A helical minibinder against a DUF2652 domain-containing protein

The target is a DUF2652 domain-containing protein from Bacteroidota, or possibly one domain of it.

Target sequence: MKTNTKKGLVFIPDISGFTELVRNTDLVTGQIITQELLSTIIRHNKLQMEIAEIEGDAVFFFNMRSIPTADELYEQFEIMKAAFDEQVIALGKKYNLALDLHLKAIAHYGEMTEFPIAGFHKLYGEVVIEAHRLLKNNVPARSYLLITDELMAIAKPESFFPASFTHKLCELYGGLRNLCFTYILSTPQFI

Starting design: QRDEDDEEELRAFNLFERNFQRVKKELEQFEEEDNNSSDDDDSSSERLREYKERFREFEKYFEKRKRKFEERMRRRRRRRRR

Modelled complex:
Amino acid sequence: MKTNTKKGLVFIPDISGFTELVRNTDLVTGQIITQELLSTIIRHNKLQMEIAEIEGDAVFFFNMRSIPTADELYEQFEIMKAAFDEQVIALGKKYNLALDLHLKAIAHYGEMTEFPIAGFHKLYGEVVIEAHRLLKNNVPARSYLLITDELMAIAKPESFFPASFTHKLCELYGGLRNLCFTYILSTPQFI
Amino acid sequence: QRDEDDEEELRAFNLFERNFQRVKKELEQFEEEDNNSSDDDDSSSERLREYKERFREFEKYFEKRKRKFEERMRRRRRRRRR
């Protein structure tokens, strides 16, 4: 059996506005909308990352074998976002709802193990805990790709991201550890 | 098969391009509406100018990614002929 104690990528697209969706739709309609949006995200996984789990409004992708460049991660995010946004419009029309849903994602890198259990791929390691914490960050935007310094150090971009869309922030994790990252805003939105 | 991979990659890049074009169209529509308004609001004009500058910056980035994508596809076609 192959050991999976290597460093790897965790990539987690997440739906901004999910709590409001759950509160403001009936259970069946909300479930259908959620299922369709998560399915859209999964279908647009062009980097062919593996899925560890789906938790509510987030899809936990990972890759232990090859690490994309920051440009490739941003393109992957924008592909998912484009498809997601089109689906939100279609679902809003179908159900006569004003859906205020946006896609965001975090990408992190670190040491972890992967093991099969009951047909799932489970991940273990501090990087997984850190990635979960990063989902609840203080980025002042609805749609962005967040890349940690750990990942950026090995996922060097081929192109400079636009300066006005690229910001750095550090947040305390566990009260004693800084997690510093770069977040890149999605395609500019007006209105 | 590699032809299927190329088609998948093209579809993926087309999604990125489609989103870029959608935003560009929204900007053009907003500019048209602003030009038709008699409302002289300095903060609205400044916000539009800032948005246009940001969008132009993103457009430069997008064009770089498009050129790299096209170059990548040309290299793959050359390898197949060999």

The binder lays two helices against the target. On the first, E8 forms a salt bridge with target K46, A12 and L15 rest on target I79, and R18 pairs with target E86. On the second, Y51, F58 and Y61 cover the target's proline- and phenylalanine-rich stretches around P162 and P188, while R65 meets an acidic patch. All structures and binding effects described here are computed, not measured. Each variant is compared with the parent sequence, the best design up to that point.

1. A12V+R65L. Binder A12 touches target K46 and I79, and binder R65 forms salt bridges with target D71, E75 and E158. This variant is predicted to bind more weakly than the parent sequence. V12 keeps alanine's partners, but L65 finds no lasting contact, and binder Y61 loses its hydrogen bond to target D71. Removing a positive charge from an acidic patch is a plausible cause, though valine may contribute.

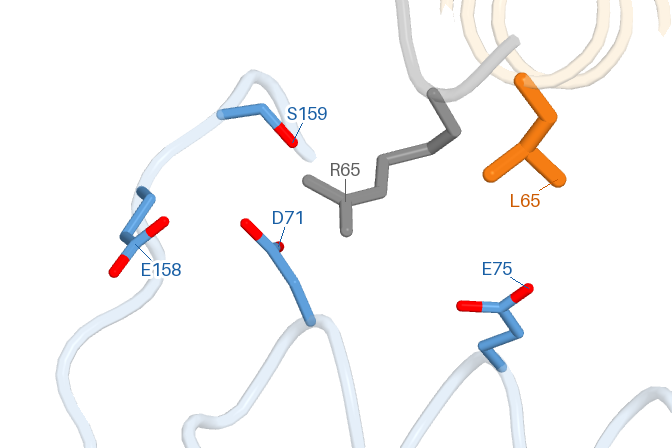
R65L beside target D71, E75, E158 and S159, with the old side chain gray, the new one orange and target residues blue. Here and below, any dashes link polar atoms that lie close in one sampled model; the discussion ignores those that don't recur across predictions.

2. R18K+F58I. Binder R18 pairs with target E86, and binder F58 lies against target Y74, F165, T187 and P188. The predicted consequence is much worse binding. No reliable placement emerges. Lysine keeps the charge with less reach, while isoleucine gives up a flat ring suited to aromatic and proline neighbors; either could matter.

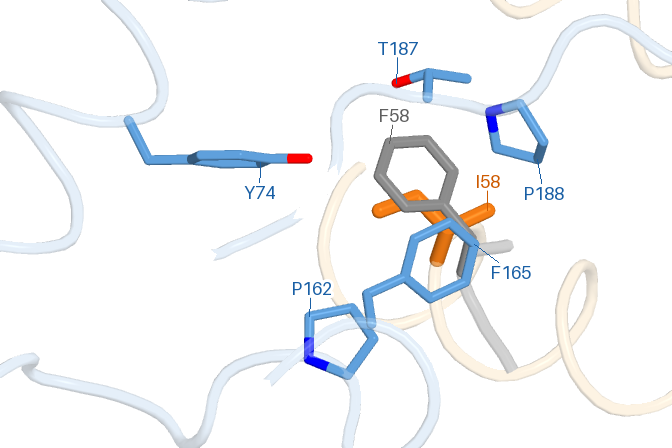
F58I with target Y74, P162, F165, T187 and P188.

3. L15V+R54Q. Binder L15 rests on target I79, and binder R54 on target F165. The computed verdict is improved binding, and both swaps enter the parent sequence. The binder shifts: V15 only grazes target A82, and Q54 meets target S164 and F190. Binder R18 loses its salt bridge, but binder D5 pairs with target K46, and binder E8 and R11 reach target H44. The smaller side chains may together permit a better seating.

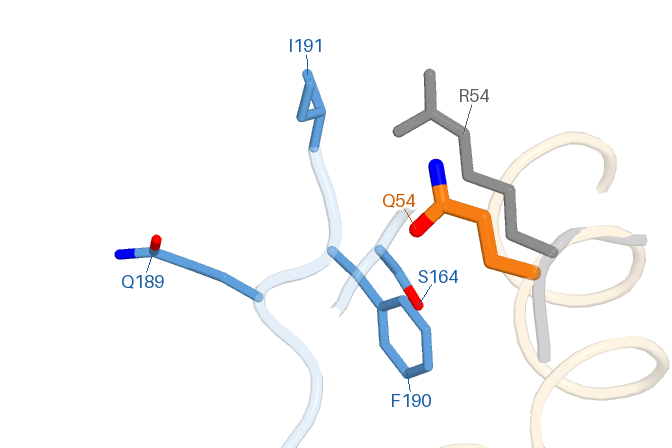
R54Q with target S164, Q189, F190 and I191, the old binder superimposed on the new pose.

4. V15S+Y61S. Binder V15 brushes target A82, and binder Y61 lies on target F161 and P162. When this variant is modeled, the complex is greatly destabilized. Its position on the target is uncertain. Serine cannot cover the nonpolar surface that a tyrosine ring does, and a second serine may also weaken the first helix.

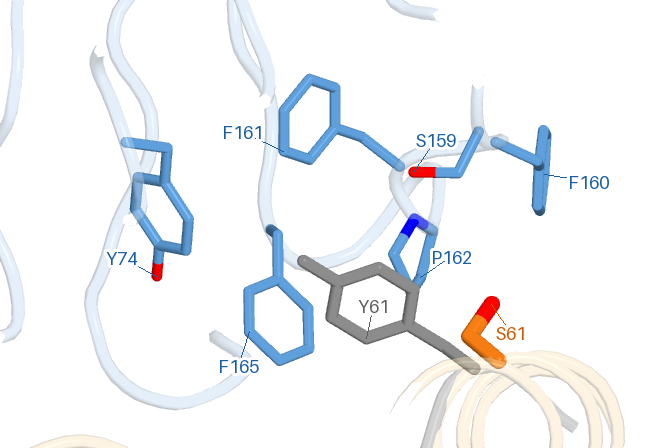
Y61S with target Y74, S159, F160, F161, P162 and F165, the variant superimposed on the earlier pose.

5. D5E+R11L. Binder D5 pairs with target K46. Binder R11 hydrogen-bonds to target H44, lies across A82 and A83, and forms a salt bridge with E86. The predicted result is a loss of binding relative to the parent sequence. E5 has no stable partner, and L11 touches target A82 and E86 without any polar bond. Leucine can imitate arginine's hydrocarbon stem but not its charged tip, which probably explains part of the loss.

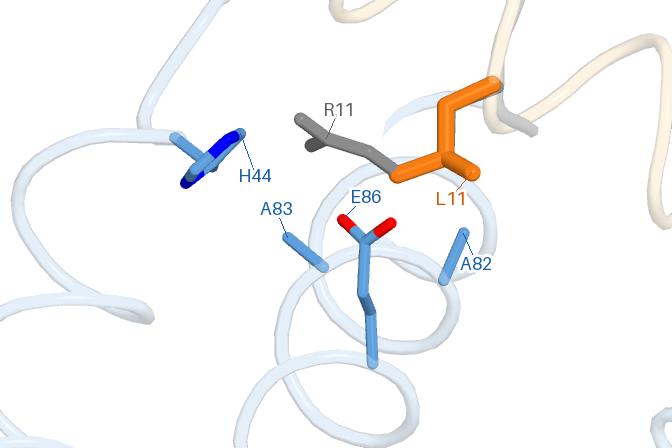
R11L with target H44, A82, A83 and E86.

6. F58Y. The binder's phenylalanine sits against target F165 and P188. Predicted binding improves with this swap, which joins the parent sequence. Tyrosine keeps the same partners, so the contacts do not explain the gain. Its hydroxyl may suit a partly exposed site, but no new hydrogen bond appears.

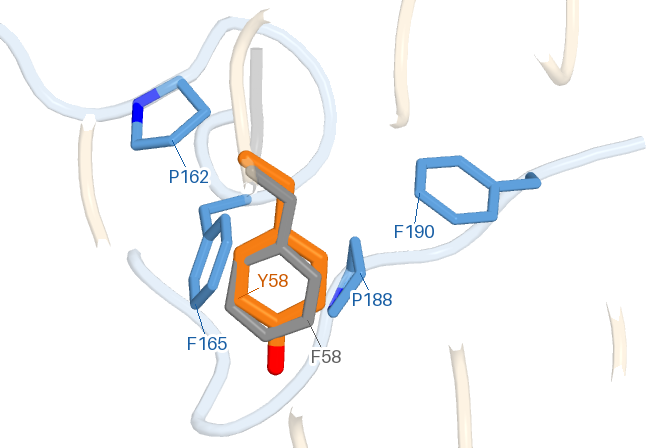
F58Y with target P162, F165, P188 and F190.

7. R11E+R65L. Binder R11 links target H44 and E86, and binder R65 now pairs with target E78. This variant is expected to bind far more weakly than the parent sequence. It settles into no dependable arrangement. Both arginines faced acidic partners, and a glutamate at binder position 11 would likely repel target E86.

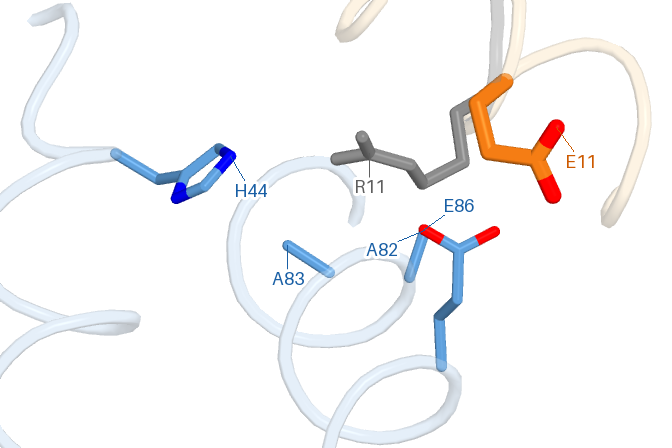
R11E with target H44, A82, A83 and E86, the variant superimposed on the earlier pose.

8. S44Y+L48F. Neither of these second-helix binder residues holds a lasting target contact. The computed effect is much worse binding. Both new rings reach target F190, while binder V23 and Q54 lose touch with it. The rings may displace better packing, so added aromatic contact is not necessarily a benefit.

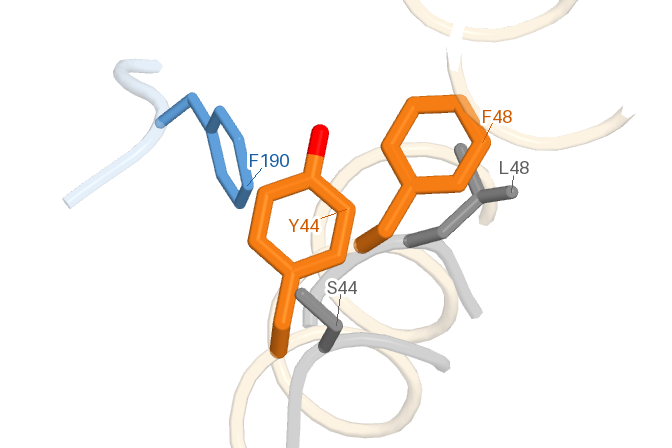
S44Y+L48F with target F190, the old binder superimposed on the new pose.

9. A12F+F16L. Binder A12 sits against target E78 and I79, and binder F16 only skims E78. The predicted verdict is sharply worsened binding. No trustworthy complex forms in the model. Alanine allows two helices to approach closely, and a phenyl ring may wedge them apart, although the leucine's share is unknown.

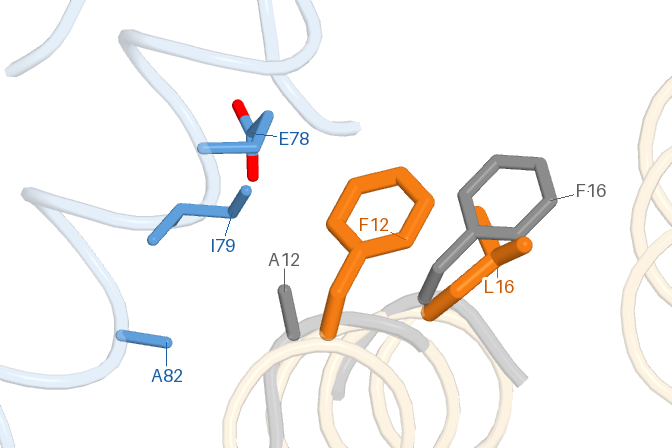
A12F+F16L with target E78, I79 and A82.

10. K64R. The binder's lysine just reaches target S159. In the model, the stability of the complex is essentially unaffected, and the parent sequence stays. R64 leans more fully on S159, while binder Q54 trades contact with target S164 for a hydrogen bond to the I191 backbone. This peripheral position seems to accept either long, positive side chain.

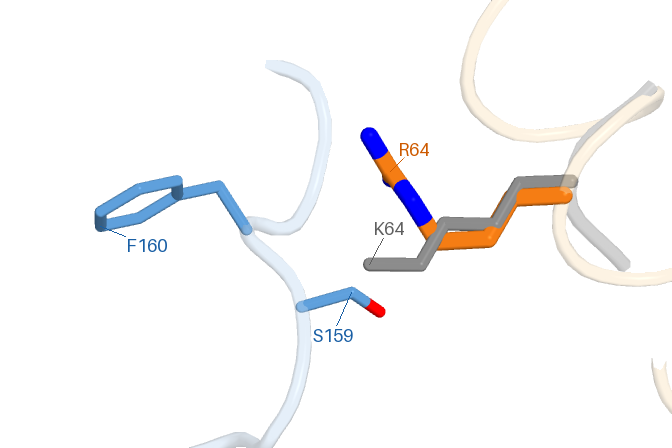
K64R with target S159 and F160.

11. A12F+R65L. Binder A12 touches target E78 and I79, and binder R65 forms a salt bridge with E78. The prediction is a large loss of binding relative to the parent sequence. The binder has no well-defined placement. A12F has now fared badly with two different companions, supporting the idea of crowding, though the missing arginine could add to it.

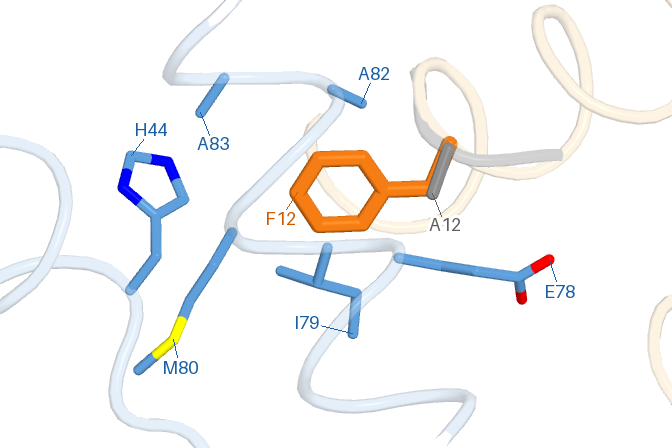
A12F with target H44, E78, I79, M80, A82 and A83, the variant superimposed on the earlier pose.

12. F30E+Y61H. Binder F30 has had no steady target contact since the binder shifted, while binder Y61 covers target F161 and P162. Predicted binding worsens greatly. No convincing docking is found. Histidine is smaller and more polar than tyrosine, so, like serine, it may cover this nonpolar loop poorly.

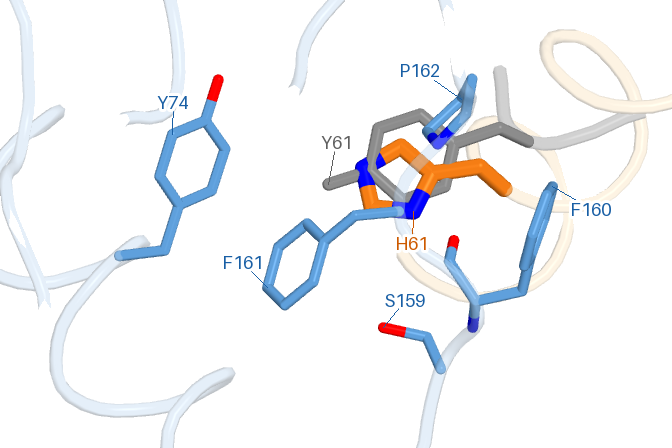
Y61H with target Y74, S159, F160, F161 and P162.

13. E8M+F30E. Binder E8 touches target H44 and pairs with K46, while binder F30 lacks a regular partner. This variant is predicted to bind more strongly and becomes the parent sequence. M8 spans target H44 and I79, and E30 stays off the interface. Binder E9 takes over the K46 salt bridge from E8 and D5, although binder R72 now lies near that like charge. Methionine probably adds nonpolar packing while a neighbor preserves the charge pair. The tolerance of F30E here also points toward Y61H as the trouble in variant 12.

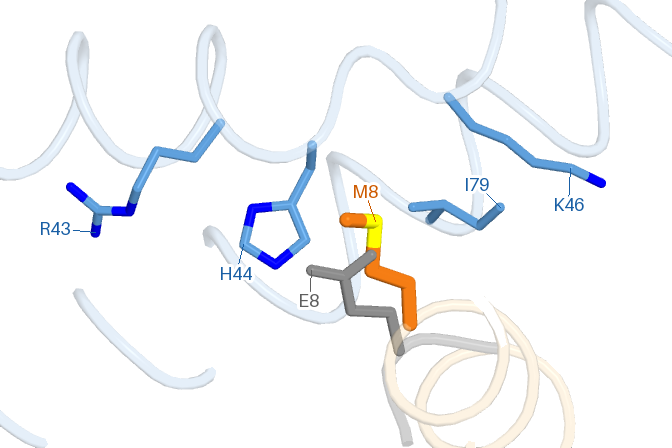
E8M with target R43, H44, K46 and I79.

14. R11L+R47E. Binder R11 bonds to target H44 and E86, and binder R47 grazes target I191. The modeled consequence is worse binding. The binder moves, bringing L11 onto target I79 and E47 against I191. Binder M8 leaves target H44 for K46 and L47, and binder E9 loses its salt bridge. Together with variants 5 and 7, this suggests that R11 helps hold the first helix in register.

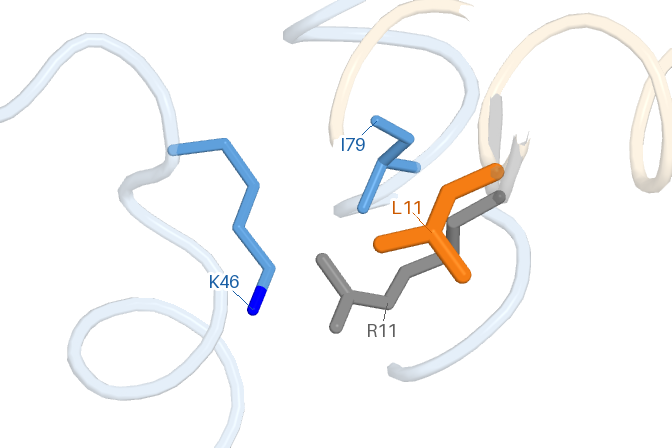
R11L with target K46 and I79, the old binder superimposed on the new pose.

15. L48F+R49L. Neither binder residue keeps a contact with the target. The computed verdict is steady binding, and the parent sequence is retained. The new side chains also stay clear of the target, which likely explains the indifference. L48F is tolerated here, so the loss in variant 8 may reflect S44Y or the two rings together, though the parent sequence has since changed.

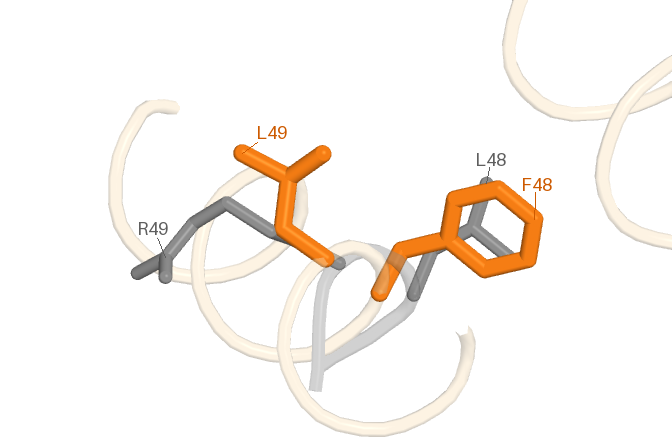
L48F+R49L, with no target residue near enough to be drawn.

The best design overall is variant 13, which carries E8M+L15V+F30E+R54Q+F58Y. It is predicted to bind far better than the starting design, with a confidently modeled interface.

Final design: QRDEDDEMELRAFNVFERNFQRVKKELEQEEEEDNNSSDDDDSSSERLREYKEQFREYEKYFEKRKRKFEERMRRRRRRRRR

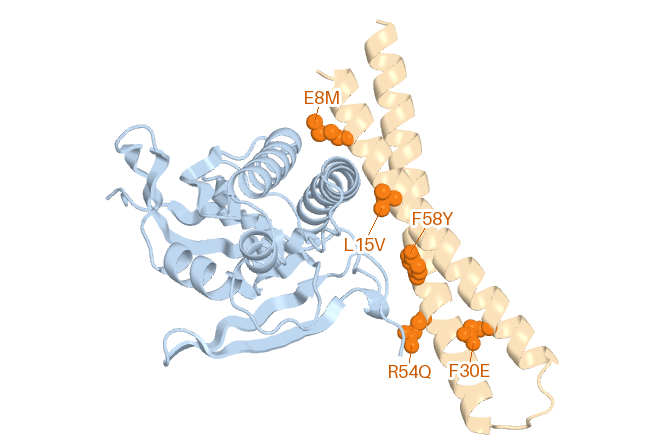
The whole final complex, with the target pale blue, the binder pale orange and side chains that differ from the start as orange spheres.

On the binder's first helix, the predictions favor a flexible nonpolar residue at position 8 against target H44 and I79, an acid at 9 for target K46, arginine at 11 between target H44 and E86, and a small residue at 12 against target E78 and I79. On the second helix, they favor tyrosine at 58 against target F165 and P188, a large aromatic ring at 61 on target F161 and P162, and a positive charge at 65 for target E78. Binder V23, Y51 and Q54 gather around target F190, while binder K68 and R72 pair with target E158 and E75.

The predictions disfavor bulk at binder position 12, loss of arginine at 11 or 65, loss of the ring at 58, smaller polar residues at 61, and extra rings crowding target F190. Only F58Y and K64R are tested alone, so the other preferences are inferred from paired swaps and modeled contacts.